Scientist: The target is a bacterial DUF4180 domain-containing protein: MADVMEERAGVHVLVCDADGPEVSTVQDALDLIGASYGGELVALPVSRLDARFFKLSSGFAGDVMQKFVNYHVKLAIIGDISEHLESSSALRALVRESNRAKHVWFLPDLPALDARLSA

The starting binder is an antibody Fv: VH: QVQLVQSGAEVKKPGASVKVSCKGSGYQIHFGLSHWVRQAPGQRLEWIGEIVIHLNDVKYNQKFKGRVTLTVDISASTAYMELSSLRSEDTAVYYCARLGFIGGDDDESFIWGQGTLVTVSS VL: DVVMTQSPLSLPVTPGEPASISCRSSQSLLDIANDDLLNWYLQKPGQSPQLLIYGDGDRASGVPDRFSGSGSGTDFTLKISRVEAEDVGVYYCMQDRKVPKTFGQGTKVEIK

Here is the predicted structure of the unmutated complex.
Amino acid sequence: MADVMEERAGVHVLVCDADGPEVSTVQDALDLIGASYGGELVALPVSRLDARFFKLSSGFAGDVMQKFVNYHVKLAIIGDISEHLESSSALRALVRESNRAKHVWFLPDLPALDARLSA
Amino acid sequence: QVQLVQSGAEVKKPGASVKVSCKGSGYQIHFGLSHWVRQAPGQRLEWIGEIVIHLNDVKYNQKFKGRVTLTVDISASTAYMELSSLRSEDTAVYYCARLGFIGGDDDESFIWGQGTLVTVSS
Amino acid sequence: DVVMTQSPLSLPVTPGEPASISCRSSQSLLDIANDDLLNWYLQKPGQSPQLLIYGDGDRASGVPDRFSGSGSGTDFTLKISRVEAEDVGVYYCMQDRKVPKTFGQGTKVEIK
Repeated sequence: MADVMEERAGVHVLVCDADGPEVSTVQDALDLIGASYGGELVALPVSRLDARFFKLSSGFAGDVMQKFVNYHVKLAIIGDISEHLESSSALRALVRESNRAKHVWFLPDLPALDARLSA
Repeated sequence: QVQLVQSGAEVKKPGASVKVSCKGSGYQIHFGLSHWVRQAPGQRLEWIGEIVIHLNDVKYNQKFKGRVTLTVDISASTAYMELSSLRSEDTAVYYCARLGFIGGDDDESFIWGQGTLVTVSS
Repeated sequence: DVVMTQSPLSLPVTPGEPASISCRSSQSLLDIANDDLLNWYLQKPGQSPQLLIYGDGDRASGVPDRFSGSGSGTDFTLKISRVEAEDVGVYYCMQDRKVPKTFGQGTKVEIK
């Protein structure tokens, strides 16, 4: 299946397919940013992320998020991350602060994204 | 071993500015949470603000409206707090704190600097 | 601003005995997406504060299991099941629900 540009709550969103290629390098993130051309936000399933993303000491999450911020493309990470949150207080703190900001969000599903975009 | 080392004590006159630095060692800063807190003599801890480094998102306690600026120099692994238009009631120990990632695990550790005494007197 | 109120402000203790510190917030700290956003810190004499308890009563890394946090909404308690000499200092609660983040007055724990 392919990643698809959709309009959700008036926002042009690249909705990434859960079975698509893993995002395991910063170049993979840049490729998604490029694929979102003409759009405002990438909705990326957790299943597409290399496990290093949730190991904050790896630096991968920071590198990826900085690219989205620098290129002015919002990022919504979609799915259940409860296992990661249970094992990492650092991740809980960063997810909480990220969700309070406006550029990178961690949300359970696409309806939650729609609600966030309508607020 | 991860440490935050703050700049030394400062004595300032009212109306001046102070810039306190907070250098991390034992890791490279490129994302995370950086907080600033102060404690005036005999008083409770007071939150000044925070920066979410990788999002370039800054929040301030409105009490300091327009007088505080938080910045980060990622290449130097150093956070800064600048406080302007100093008053005698700004006399306090200023602490930086960061969310740390000790030992390669993502278990939480808020790492605190040693504190920087800023004295504002005529 | 959310006002945080601690009780007692001074707590003399005997080593080996339990201790309990109360913290009340002027507003609910419960977040729909997360549990209660209340932290506990210890500032030992001459030291920087250190995190003891965060989120839903979780102990920070390296904090002994004699420390526990409980409560919800507006009323919270820190308990020390058996006080040791190294536990002396000032204990602060802090709310992380609303900006500005605010601290309680502190509870000074000392050996009597």

Where do they meet?

Colleague: On a mostly helical surface. Numbering sequentially along each chain, heavy F31, H54, L55 and F101 cover a nonpolar patch around target L56, M65 and L94, while the light chain faces target R92, R96 and R100. All structures and outcomes here are computed predictions, not measurements.

Scientist: One variant changes heavy L to Y at position 55, D to M at 106 and E to H at 108. L55 touches target M65, S98 and V104, D106 hydrogen-bonds to target L56, S57 and S88, and E108 to target S89. Is it a weaker or stronger partner?

Colleague: Much weaker, the prediction suggests, with no reliable pose. Crowding or lost hydrogen bonds could be responsible, but the changes cannot be separated.

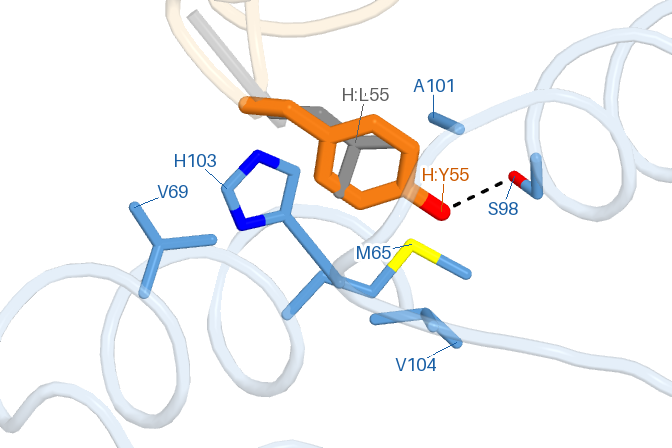
Heavy L to Y at position 55 near target M65, S98 and V104, with the old side chain gray, the new orange and target residues blue. Throughout, dashed lines are the polar contacts of just the one model drawn; the discussion ignores those that don't recur across predictions.

Scientist: Take heavy H to N at position 54, with light D to E at 58 and R to Y at 97. H54 meets target M65 and L94, D58 pairs with target R92, and R97 grazes target R100. Is predicted binding increased, decreased or unchanged?

Colleague: Decreased. The binder's placement becomes uncertain, so no new contacts can explain why.

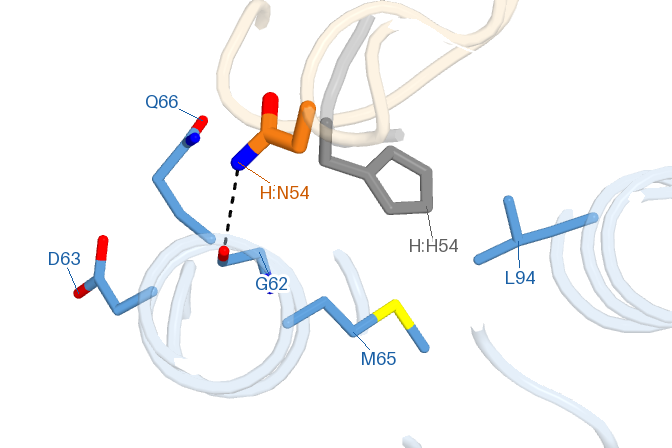
Heavy H to N at position 54, near target M65, Q66 and L94.

Scientist: Heavy D106 rests against target K55, besides making those hydrogen bonds. With only D to G at position 106, how would the binder fare?

Colleague: Likely on par with the start, which remains the working design. Glycine just brushes target S57, S88 and A90, while heavy E108 gains contact with A90. The aspartate's bonds seem to bring little net benefit.

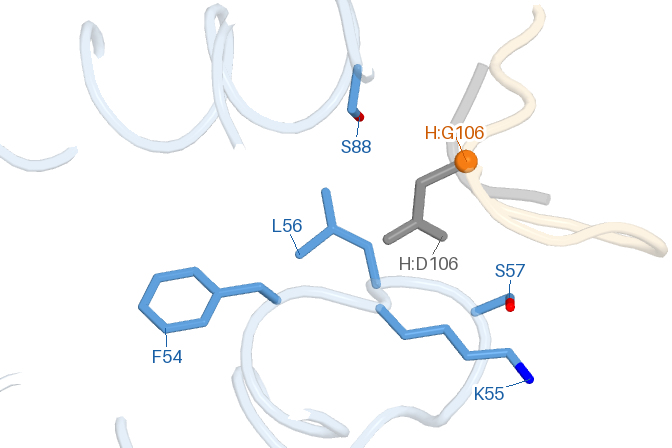
Heavy D to G at position 106, near target K55, L56, S57 and S88.

Scientist: Does heavy H to F at position 54, against target M65 and L94, make a weaker or stronger partner?

Colleague: Weaker, by prediction, and without a dependable pose. A more hydrophobic ring apparently isn't enough, despite those nonpolar neighbours.

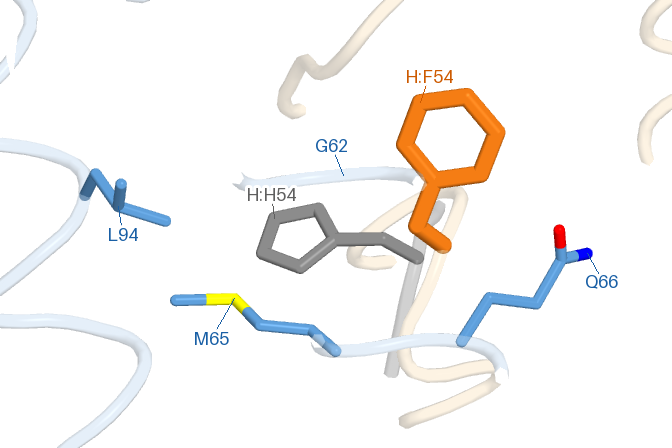
Heavy H to F at position 54, near target G62, M65, Q66 and L94.

Scientist: Consider heavy H to T at position 30, D to L at 57 and G to Q at 104. H30's backbone bonds to target Q66, D57 touches target A101, and G104 skims target S57. How would you classify the effect?

Colleague: Predicted binding is greatly decreased. No convincing complex emerges, and no single change can be blamed.

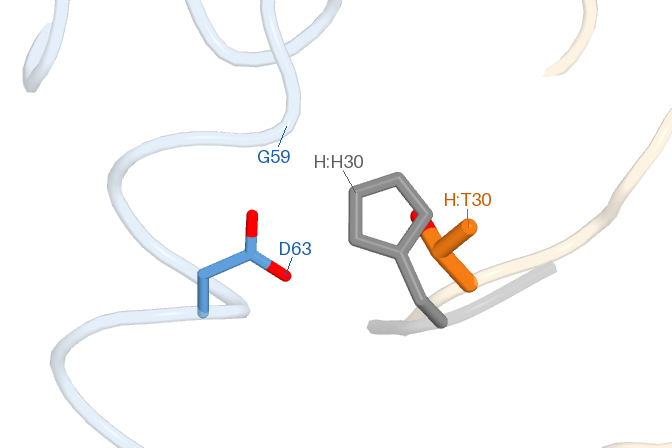
Heavy H to T at position 30, near target G59 and D63.

Scientist: Suppose the binder carries heavy K to N at position 59 and G to Q at 104, plus light L to D at 37. K59 and G104 lightly touch target E97 and S57 respectively, and L37 lies against target R96. How would it fare?

Colleague: Likely worse than the working design. Aspartate near arginine sounds attractive, but there is no trustworthy pose to show a pairing or explain the loss.

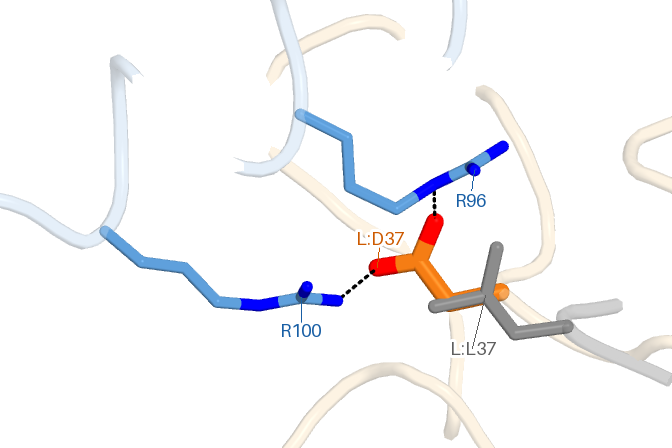
Light L to D at position 37, near target R96 and R100.

Scientist: And heavy H to N at position 54 alone, replacing the ring beside target M65 and L94: weaker or stronger?

Colleague: Far weaker in the prediction, with the placement unresolved. Asparagine keeps polarity and phenylalanine keeps a ring, yet both lose, so the site may need histidine's combination of the two.

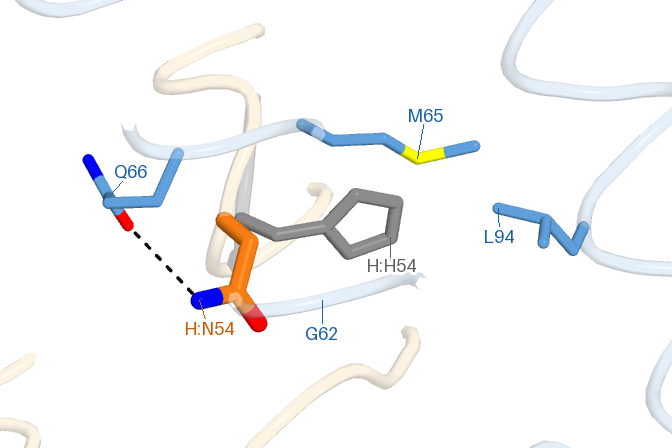
Heavy H to N at position 54, near target G62, M65, Q66 and L94.

Scientist: Still from the starting design, classify light A to L at position 33. The alanine has no consistent target contact.

Colleague: Predicted binding is increased, and this becomes the working design. Leucine reaches target R92, probably covering the nonpolar stem of its side chain. The salt bridges also rearrange: light D31 and D35 take over target R96 from light D96, and light D58 loses target R92. Light R97 comes close to the like-charged target R100. The gain may reflect both the added packing and the new pairing.

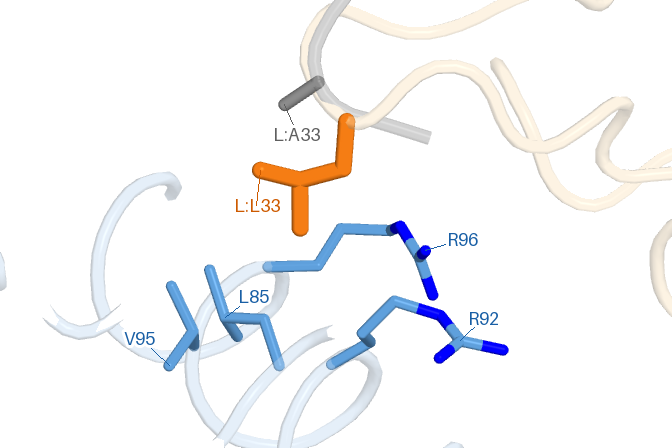
Light A to L at position 33, near target R92 and R96, with the old binder laid onto the new pose.

Scientist: How would that design fare with heavy I to A at position 102 and D to Q at 107, plus light K to Y at 101? Neither heavy residue steadily touches the target, and K101 sits near the positive charge of target R100.

Colleague: Likely worse. Tyrosine hydrogen-bonds to target E97 and R100, heavy K59 pairs with E97, and the new heavy residues still make no steady contact. However, heavy L55 loses target M65, and heavy E108 no longer rests against target S89. Those losses may outweigh the new bonds.

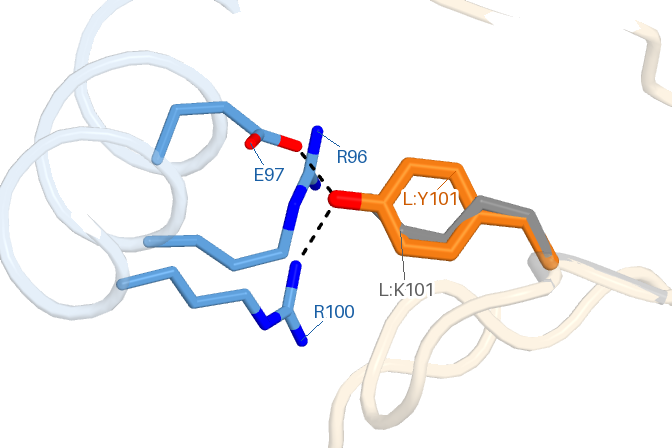
Light K to Y at position 101, near target E97 and R100, with the old binder laid onto the new pose.

Scientist: Now take heavy F to M at position 31, I to H at 53 and G to T at 103. F31 touches target L56, G62 and L94, I53 has no stable contact, and G103 grazes target S57. Weaker or stronger?

Colleague: Weaker, as modelled. Methionine meets target L56, A61 and G62 but misses L94, and the other new residues make no lasting contact. The aromatic ring may span this patch better, though the variant doesn't isolate it.

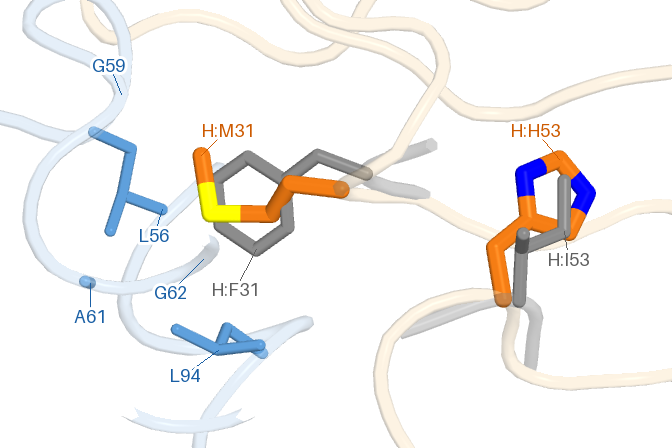
Heavy F to M at position 31 and I to H at 53, near target L56, A61, G62 and L94.

Scientist: Classify light D to W at position 31, D to Y at 35 and D to W at 96. D31 pairs with target R96, and D35 with target R92 and R96. D96 lies near target E97, its backbone bonded to target R100.

Colleague: Expected binding is sharply decreased, with no settled pose. Replacing acids with bulky rings probably leaves the target's arginines without charge partners, and may crowd them.

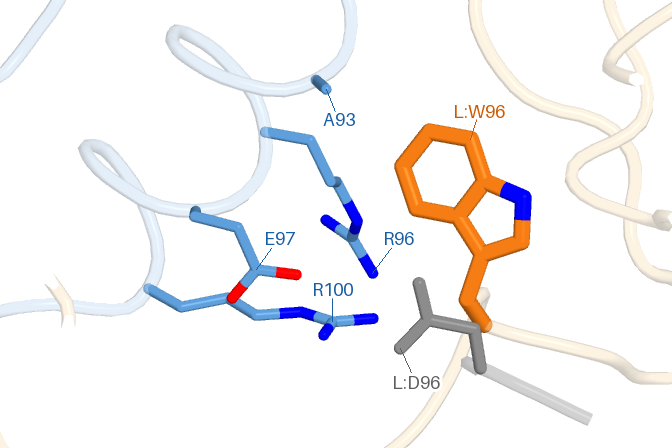
Light D to W at position 96, near target R96, E97 and R100.

Scientist: What about heavy H to K at position 30, D to G at 106 and E to L at 108? In the working design, H30 brushes target D63 and Q66, D106 hydrogen-bonds to target S88 and S89, and E108 touches S89. How would it fare?

Colleague: Likely worse. Lysine gains a salt bridge to target D63 and a backbone bond to target Q66, glycine keeps the backbone bond to target S89, and leucine meets target A90. These contacts don't explain the decline.

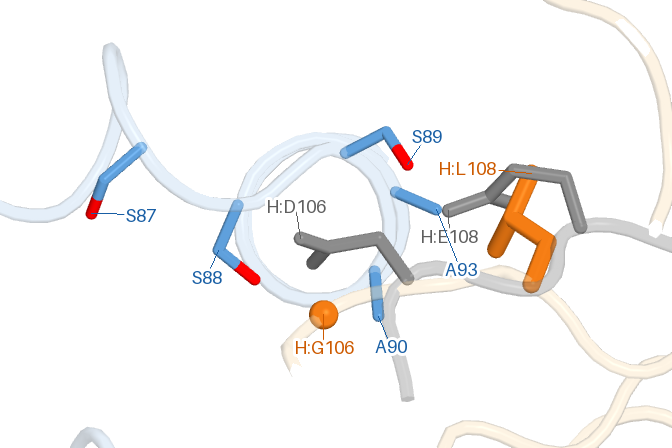
Heavy D to G at position 106 and E to L at 108, near target S88, S89 and A90.

Scientist: With light L33 in place, heavy H54 still touches target M65 and L94. Is H to F at position 54 weaker or stronger here?

Colleague: Again predicted weaker. Phenylalanine keeps both contacts, but neighbouring heavy L55 loses target M65. Together with the asparagine result, this suggests a close fit to histidine's size and polarity.

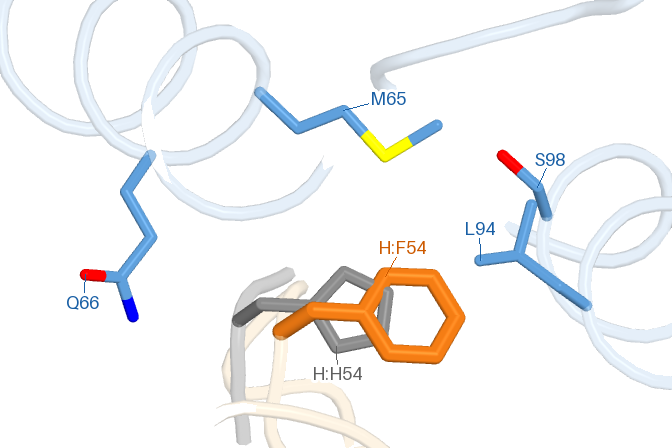
Heavy H to F at position 54, near target M65, L94 and S98.

Scientist: Classify heavy G to S at position 100 and D to G at 106, with light R to L at 97. G100 has no steady contact, D106 bonds to target S88 and S89, and R97 makes a backbone bond to target R100, with their positive charges close together.

Colleague: Predicted binding is greatly increased, and all three changes are kept. Serine makes no consistent contact, glycine skims target S57 and A90, and leucine only grazes target R100. Heavy I102 gains contact with target G59, while heavy E108 loses its packing against target S89. Relieved repulsion and a resettled heavy loop are plausible reasons, but no change earns sole credit. The glycine change alone made no clear difference to the starting design.

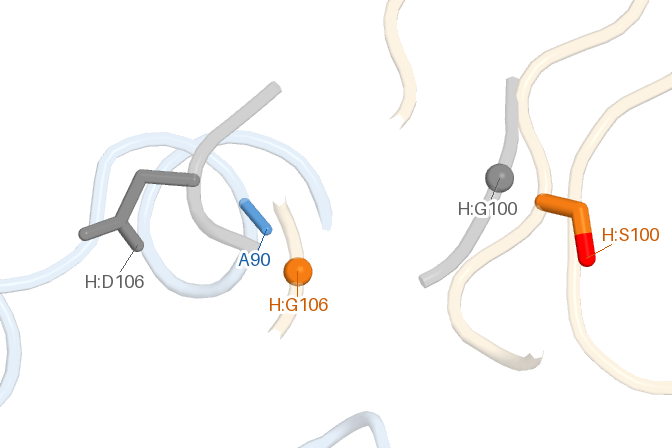
Heavy D to G at position 106 and G to S at 100, near target A90, with the old binder laid onto the new pose.

Scientist: Which design is best overall?

Colleague: That one, carrying light L33 and L97 with heavy S100 and G106. It is predicted to bind far better than the start, with a confidently modelled interface: VH: QVQLVQSGAEVKKPGASVKVSCKGSGYQIHFGLSHWVRQAPGQRLEWIGEIVIHLNDVKYNQKFKGRVTLTVDISASTAYMELSSLRSEDTAVYYCARLSFIGGDGDESFIWGQGTLVTVSS VL: DVVMTQSPLSLPVTPGEPASISCRSSQSLLDILNDDLLNWYLQKPGQSPQLLIYGDGDRASGVPDRFSGSGSGTDFTLKISRVEAEDVGVYYCMQDLKVPKTFGQGTKVEIK

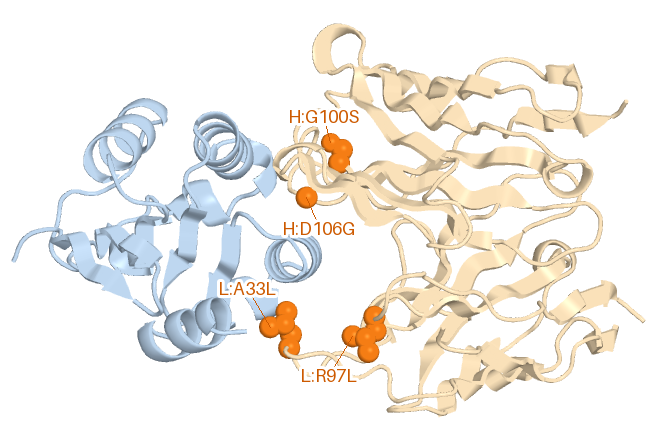
The final complex, with the target pale blue, the binder pale orange and side chains that differ from the start as orange spheres.

Scientist: What does this target want from a binder?

Colleague: The predictions favor nonpolar cover for target L56, M65 and L94: aromatic heavy F31 and F101, leucine at heavy 55 and, most directly tested, histidine at heavy 54. Heavy F101 is never varied, so its role rests on contacts alone. Opposite target R92 and R96, they favor acidic light D31 and D35, with leucines at light 33 and 37, although L33's contact with R92 doesn't persist in the final model. Near target R100, an uncharged residue at light 97 appears suitable, and heavy 106 can be glycine.

They argue against asparagine or phenylalanine at heavy 54, and against trading the light chain's acidic cluster for bulky rings. Extra hydrogen bonds or salt bridges don't guarantee better predicted binding, particularly when existing packing is lost.